The target is the gamma-butyrobetaine hydroxylase-like N-terminal domain-containing protein from Verrucomicrobiota.

Target sequence: MPQLTPTNIQPIGSELAIAWSDGTESYLPLEALRRACPCAACGGEPDVLGRIIRPEVTYTPQSFVLKGFSVVGGYALQPSWADGHGTGLYTFPYLQRLAAEAASGQTP

Starting minibinder sequence: SSAAAQIAAIEARSERQLEPLRKESRRLFRELNAARGDKGKEAELYRQLDEGHQATMKVFRDEEREVAQVLANN

The two are predicted to dock like this:
Amino acid sequence: MPQLTPTNIQPIGSELAIAWSDGTESYLPLEALRRACPCAACGGEPDVLGRIIRPEVTYTPQSFVLKGFSVVGGYALQPSWADGHGTGLYTFPYLQRLAAEAASGQTP
Amino acid sequence: SSAAAQIAAIEARSERQLEPLRKESRRLFRELNAARGDKGKEAELYRQLDEGHQATMKVFRDEEREVAQVLANN
């Protein structure tokens, strides 16, 4: 199956908008994106028994302000946040899953 | 008076203001993607997206100010 890649990524208001290679769009609220950060400092790491030890994360208003982002290795997005956090690598499938979750309760 | 009820009302009004801005920004983003290669149209669409961003930020600033006022009064 062809893997979707972004063709355009733009912050628009309080959302990150992503156009995918199949012509579809995803819209991710920035707060949801930040709270779903997959790095060890936010999502935790398994211990030797396989349990996830999740750290307590403290957010400030700057935690939800996007300073920028980069595409890493052709497979992931790495946001930079105004609170100085920038260690999260969001793979394109993970972004797609987050976007589907954000859209799942919406039928206007 | 209930500060929580006042804050909820402010947030509901802010959401009503944000919804059309969000819809317009999404529409512009779709147009931007359809206009790939047309540098003049892309530039105009980027300008309109920036205007929408500024309007969105104003709604958030106004909401923050109104919430802070409710908290200061209680």

All structures and binding effects here come from computed models of the complex, and none has been measured.

## Mutant 1: R30→N

In the R30→N mutant, predicted recognition of the target is poorer than in the parent, here the starting design. R30, on the binder's first helix, rests against target E25. Asparagine keeps that contact and adds a hydrogen bond, but it is shorter and neutral, so it probably suits this acidic neighbor less well. R30 stays.

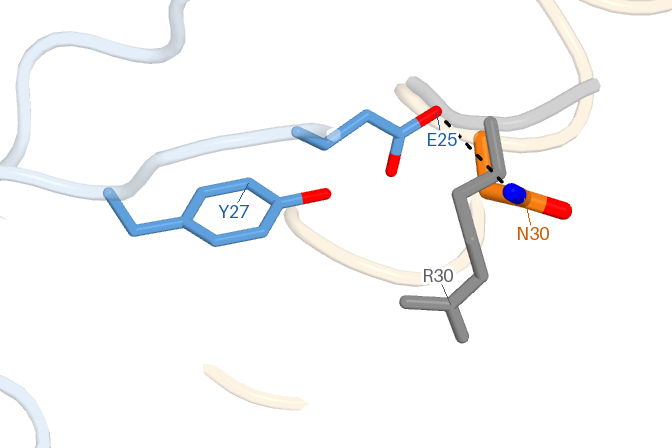
R30→N near target E25 and Y27, with the old side chain in gray, the new one in orange and target residues in blue. Here and below, any dashes link polar atoms that lie close in one sampled model; the description keeps to bonds found in a majority of the models.

## Mutant 2: F60→L

The modeled complex suggests that F60→L tightens binding relative to the parent. On the binder's second helix, F60 lies against target S14, a loop residue that the smaller leucine only grazes. The ring may be bulkier than this spot needs, though the contacts alone don't explain the gain. This mutant becomes the parent.

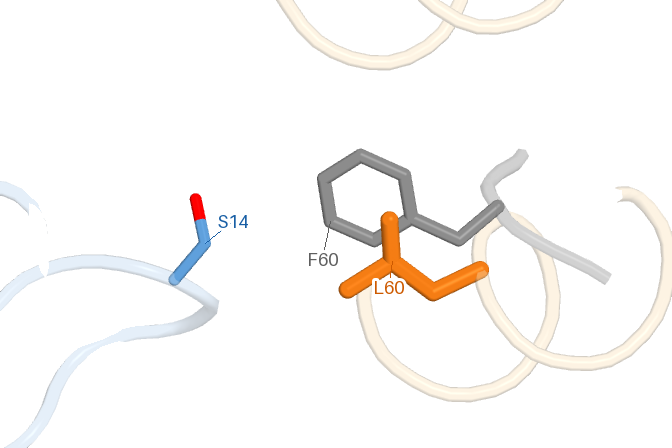
F60→L beside target S14.

## Mutant 3: F29→P

The F29→P mutant is predicted to bind far less strongly than the parent. From the first helix, binder F29 spreads across the target's strands, touching N8, Q10, A17, I18, A19, E25 and Y27. With proline, the model finds no reliable placement for the binder. Losing that broad ring contact is the likely cause, and proline may also distort the helix. F29 is kept.

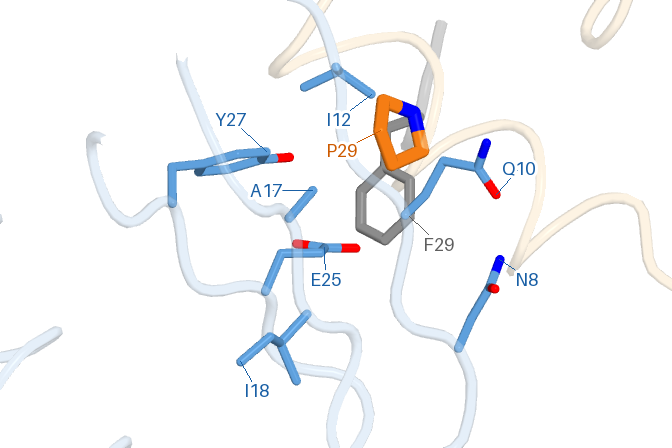
F29→P overlaid on the parent's pose, with target N8, Q10, I12, A17, I18, E25 and Y27.

## Mutant 4: R30→L

With R30→L, the binder is expected to engage the target less readily than the parent does. In this parent, binder R30 forms a salt bridge with target E25. Leucine still touches the glutamate but cannot pair with its charge, which plausibly accounts for the drop. Binder M57 also loses contact with target G13. The change is discarded.

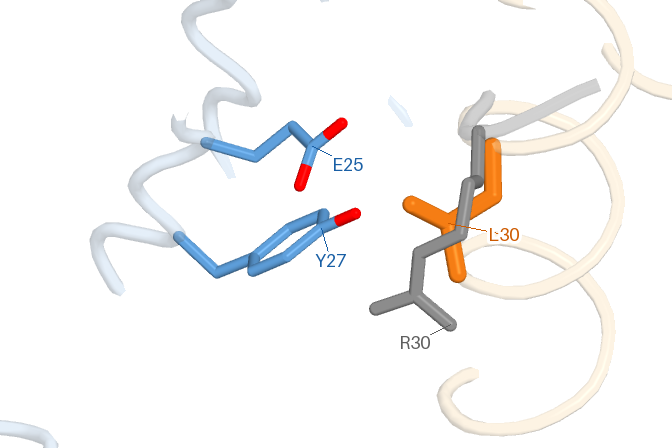
R30→L next to target E25 and Y27.

## Mutant 5: R22→L

Upon R22→L, the complex is predicted to form far less readily than with the parent. Binder R22, on the first helix, leans on target E15, and so does leucine, while binder M57 comes away from target G13. Removing a positive charge near a glutamate might contribute, but these small differences don't explain so large a loss. R22 remains.

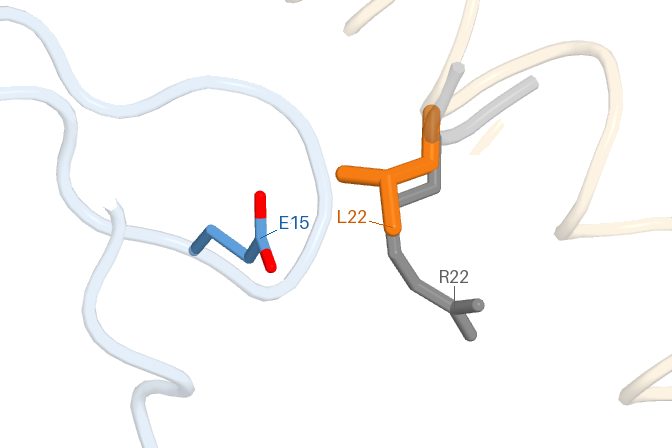
R22→L alongside target E15.

## Mutant 6: R22→Q

Computed binding strength for R22→Q seems lower than for the parent. Glutamine maintains arginine's contact with target E15 and also hydrogen bonds to it, so the contacts offer no clear reason for the decline. As with asparagine at binder position 30, an added hydrogen bond need not make a better design. The parent is unchanged.

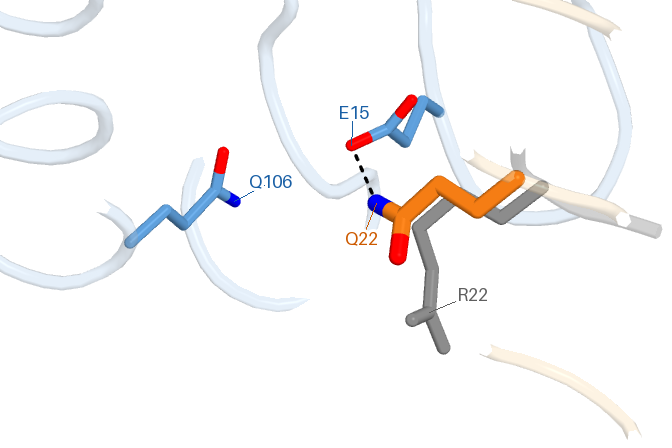
R22→Q with target E15 and Q106.

## Mutant 7: F29→L

In the F29→L mutant, modeled recognition of the target is far poorer than in the parent. The binder no longer docks convincingly, so there are no new contacts to trust. Leucine is hydrophobic and comfortable in a helix, which suggests that those properties are not enough. The target's strand surface appears to need the wide, flat face of a ring, and F29 stays.

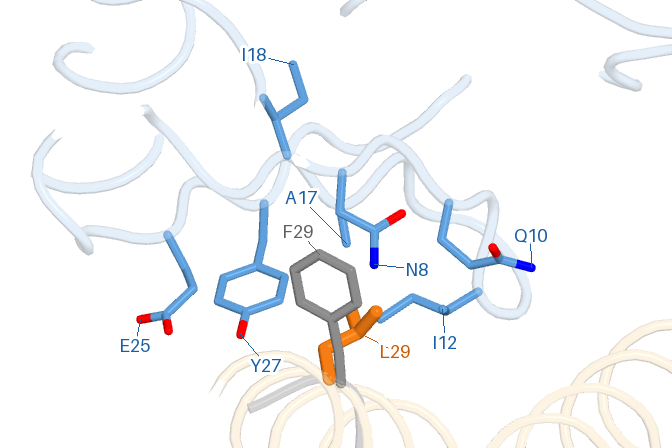
F29→L superimposed on the parent's pose, among target N8, Q10, I12, A17, I18, E25 and Y27.

## Mutant 8: S25→E

The model suggests that S25→E loosens binding compared with the parent. Binder S25 sits on the first helix against target I12, and glutamate touches the same residue. A charged group is probably a poor neighbor for that hydrophobic side chain, particularly on a target face that already carries the acidic E15 and E25. The change is dropped.

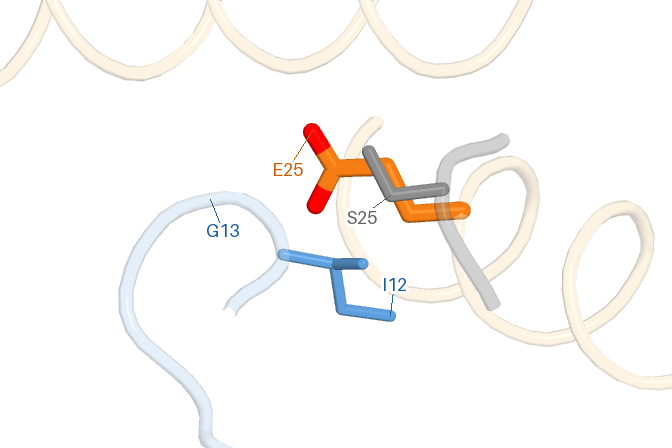
S25→E near target I12 and G13.

## Mutant 9: F29→W

The F29→W mutant is predicted to bind less strongly than the parent. Tryptophan retains target N8, Q10, A17 and Y27 and picks up I12, but gives up I18, A19 and E25. On the second helix, binder L49 now reaches target I12 and binder T56 reaches target S14. Meanwhile, binder H53 and M57 both leave target G13, which costs the histidine's hydrogen bond to its backbone.

The larger ring seems to fit only by rearranging the surrounding interface, and the parent keeps F29.

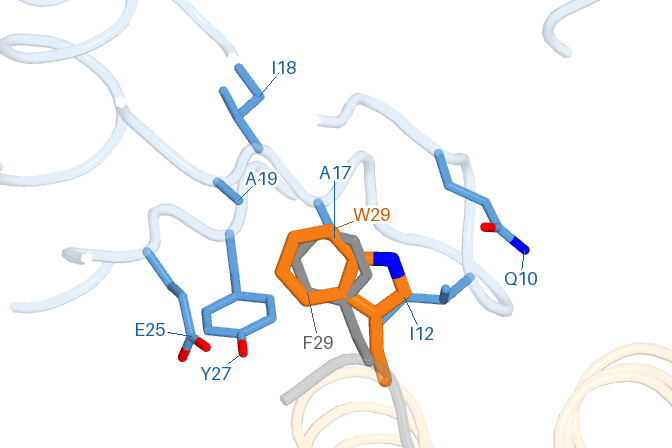
F29→W among target Q10, I12, A17, I18, A19, E25 and Y27.

## Mutant 10: R30→K

With R30→K, the binder is expected to engage the target about as well as the parent does. Lysine lies against target E25 and preserves the salt bridge that arginine makes. Since asparagine and leucine both fall short, a long, positively charged side chain looks like the useful feature here. With no clear gain, R30 is retained.

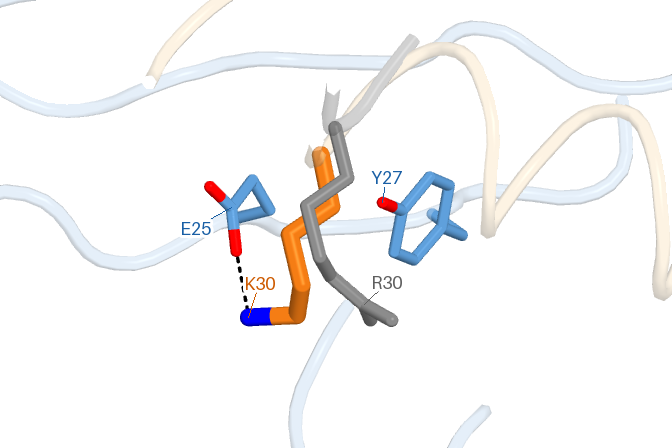
R30→K beside target E25 and Y27.

## Mutant 11: F29→E

Upon F29→E, the modeled complex forms far less readily than with the parent. No dependable binding arrangement emerges. Glutamate removes the ring and, in the parent's pose, would put a negative charge over target A17 and A19 and close to target E25. Both burying that charge and bringing it near another acid are likely to be costly. The change is rejected.

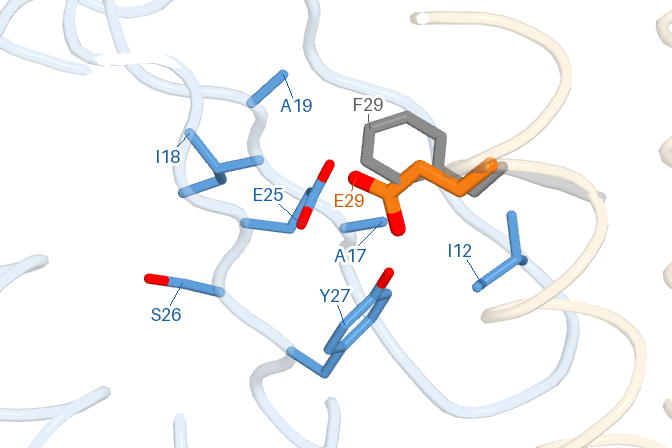
F29→E laid onto the parent's pose, with target I12, A17, I18, A19, E25, S26 and Y27.

## Mutant 12: S25→N

Predicted binding strength for S25→N is higher than for the parent. Like serine, asparagine rests on target I12, so no new partner explains the improvement. A slightly larger, neutral side chain may fill the space better without the charge and length of glutamate. N25 joins L60 in the new parent.

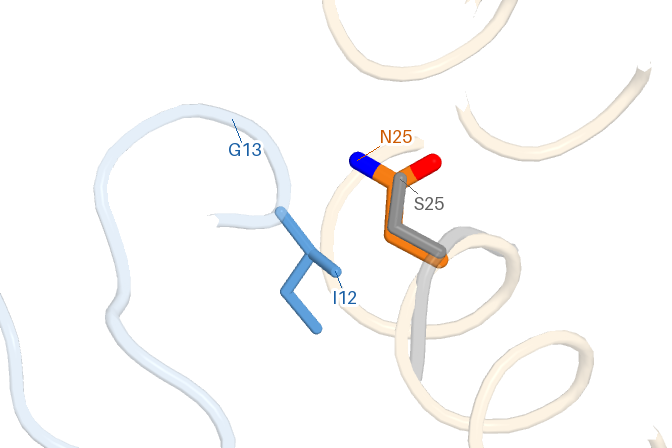
S25→N next to target I12 and G13.

## Mutant 13: R22→I

In the R22→I mutant, computed recognition of the target is about equal to the parent's. Where arginine lies against target E15, isoleucine only brushes target S14 and E15, and binder T56 gains a contact with target S14.

That gain may compensate, but the contacts don't settle why isoleucine is tolerated when leucine and glutamine are not. Those two changes were also made in a parent without N25. A positive charge does not appear essential here, although R22 is carried forward.

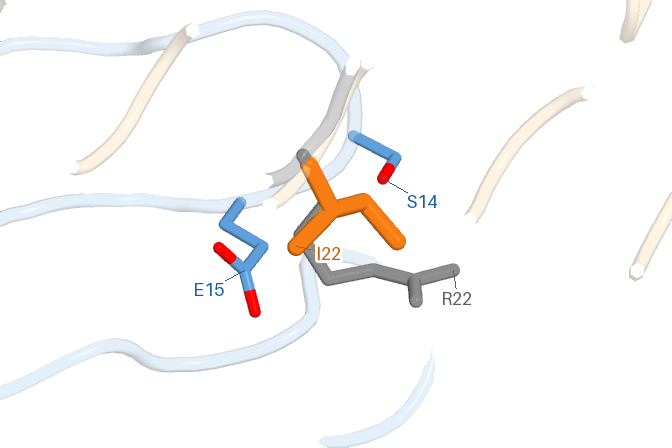
R22→I near target S14 and E15.

## Mutant 14: R26→M

The modeled complex suggests that R26→M greatly loosens binding relative to the parent. Binder R26, on the first helix, makes a salt bridge with target E15 and lies against target Y27. Methionine touches target I12 and Y27 but cannot form the ion pair.

Its neighbors adjust too. Binder R22 loses target E15, binder F29 trades target Y27 for I12, and binder R30 goes from simply touching target E25 to a salt bridge with it and a hydrogen bond to target Y27. These gains don't rescue the mutant, which points to the salt bridge with target E15 as an important anchor. R26 stays.

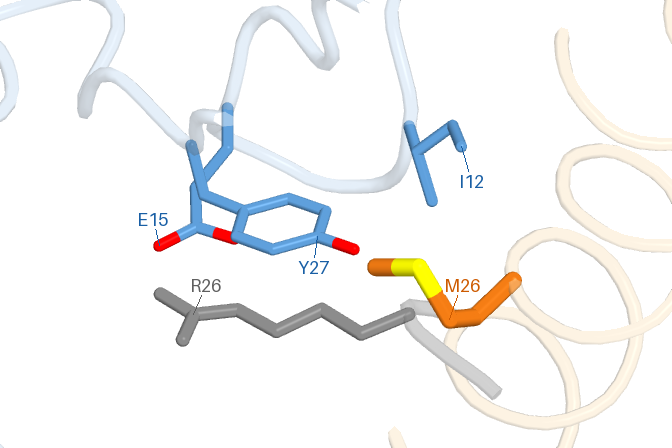
R26→M with target I12, E15 and Y27.

## Mutant 15: F29→H

The F29→H mutant is predicted to bind much more weakly than the parent. The model cannot place this binder with any certainty. Histidine is aromatic, but its ring is smaller and more polar than phenylalanine's and probably covers the target's strands poorly. Of the replacements at this position, only tryptophan holds a defined pose, consistent with a need for a large, mostly nonpolar ring. F29 is retained.

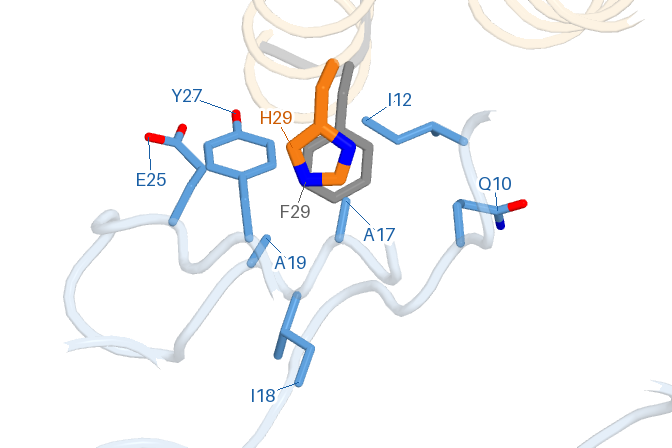
F29→H overlaid on the parent's pose, with target Q10, I12, A17, I18, A19, E25 and Y27.

## Mutant 16: H53→M

With H53→M, the binder is expected to engage the target more readily than the parent does. Binder H53, on the second helix, touches target G13 and hydrogen bonds to its backbone. Methionine gives up that bond and stretches along target P11, I12 and G13. Binder F29 and L49 also gain contact with target I12, and binder T56 with target S14.

The flexible, nonpolar side chain seems to complete a hydrophobic cluster around target I12 that outweighs the lost hydrogen bond. M53 is carried into the parent.

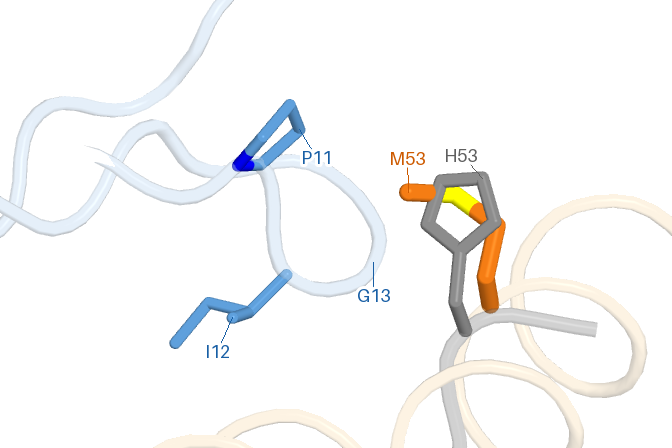
H53→M alongside target P11, I12 and G13.

## Mutant 17: R30→G

Upon R30→G, the complex is predicted to form far less readily than with the parent. Arginine rests on target E25, whereas glycine makes no consistent contact with the target. The binder shifts, with its F29 losing target I12 and its T56 losing target S14. Besides removing the charged side chain, glycine may weaken the helix right next to binder F29, which could explain the size of the loss. The change is not kept.

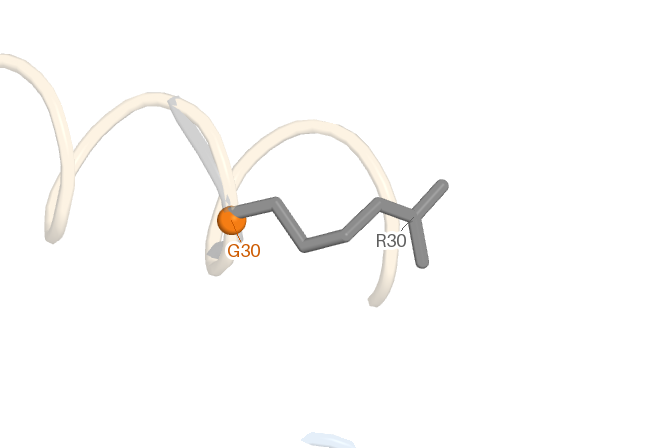
R30→G, with the parent binder laid onto the mutant's pose.

## The resulting design and what the target wants

The best design is mutant 16, which combines S25→N, H53→M and F60→L. Its modeled interface is confident, and it is predicted to bind far better than the starting design.

Final sequence: SSAAAQIAAIEARSERQLEPLRKENRRLFRELNAARGDKGKEAELYRQLDEGMQATMKVLRDEEREVAQVLANN

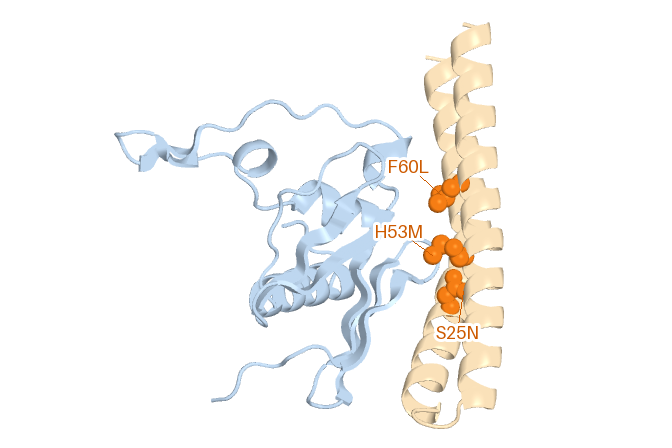
The whole final complex, with the target in pale blue, the binder in pale orange and side chains that differ from the start as orange spheres.

The predictions favor a phenylalanine at binder position 29, covering the target's strands around A17, I18, A19 and Y27. Beside it they favor long, positive side chains facing the target's glutamates: arginine at 26 for target E15, and arginine or lysine at 30 for target E25. Binder position 22 is harder to read, with arginine and isoleucine faring similarly and leucine and glutamine doing worse.

Along target P11 to S14, the models prefer uncharged binder side chains of moderate size: asparagine at 25, methionine at 53 and leucine at 60. Binder L49 and T56 also touch this stretch. In the final model, binder N33 hydrogen bonds to target N8 and binder E64 meets target P61, but none of these four binder positions is tested by a change.

The predictions argue against smaller, polar or bulkier replacements for binder F29, removing the positive charge at 26 or 30, glutamate at 25 or 29, and proline or glycine in this part of the first helix. They also give little reason to chase individual hydrogen bonds, since the mutants that add one at 22 or 30 do worse, while the one that trades a hydrogen bond for broader nonpolar contact at 53 does better.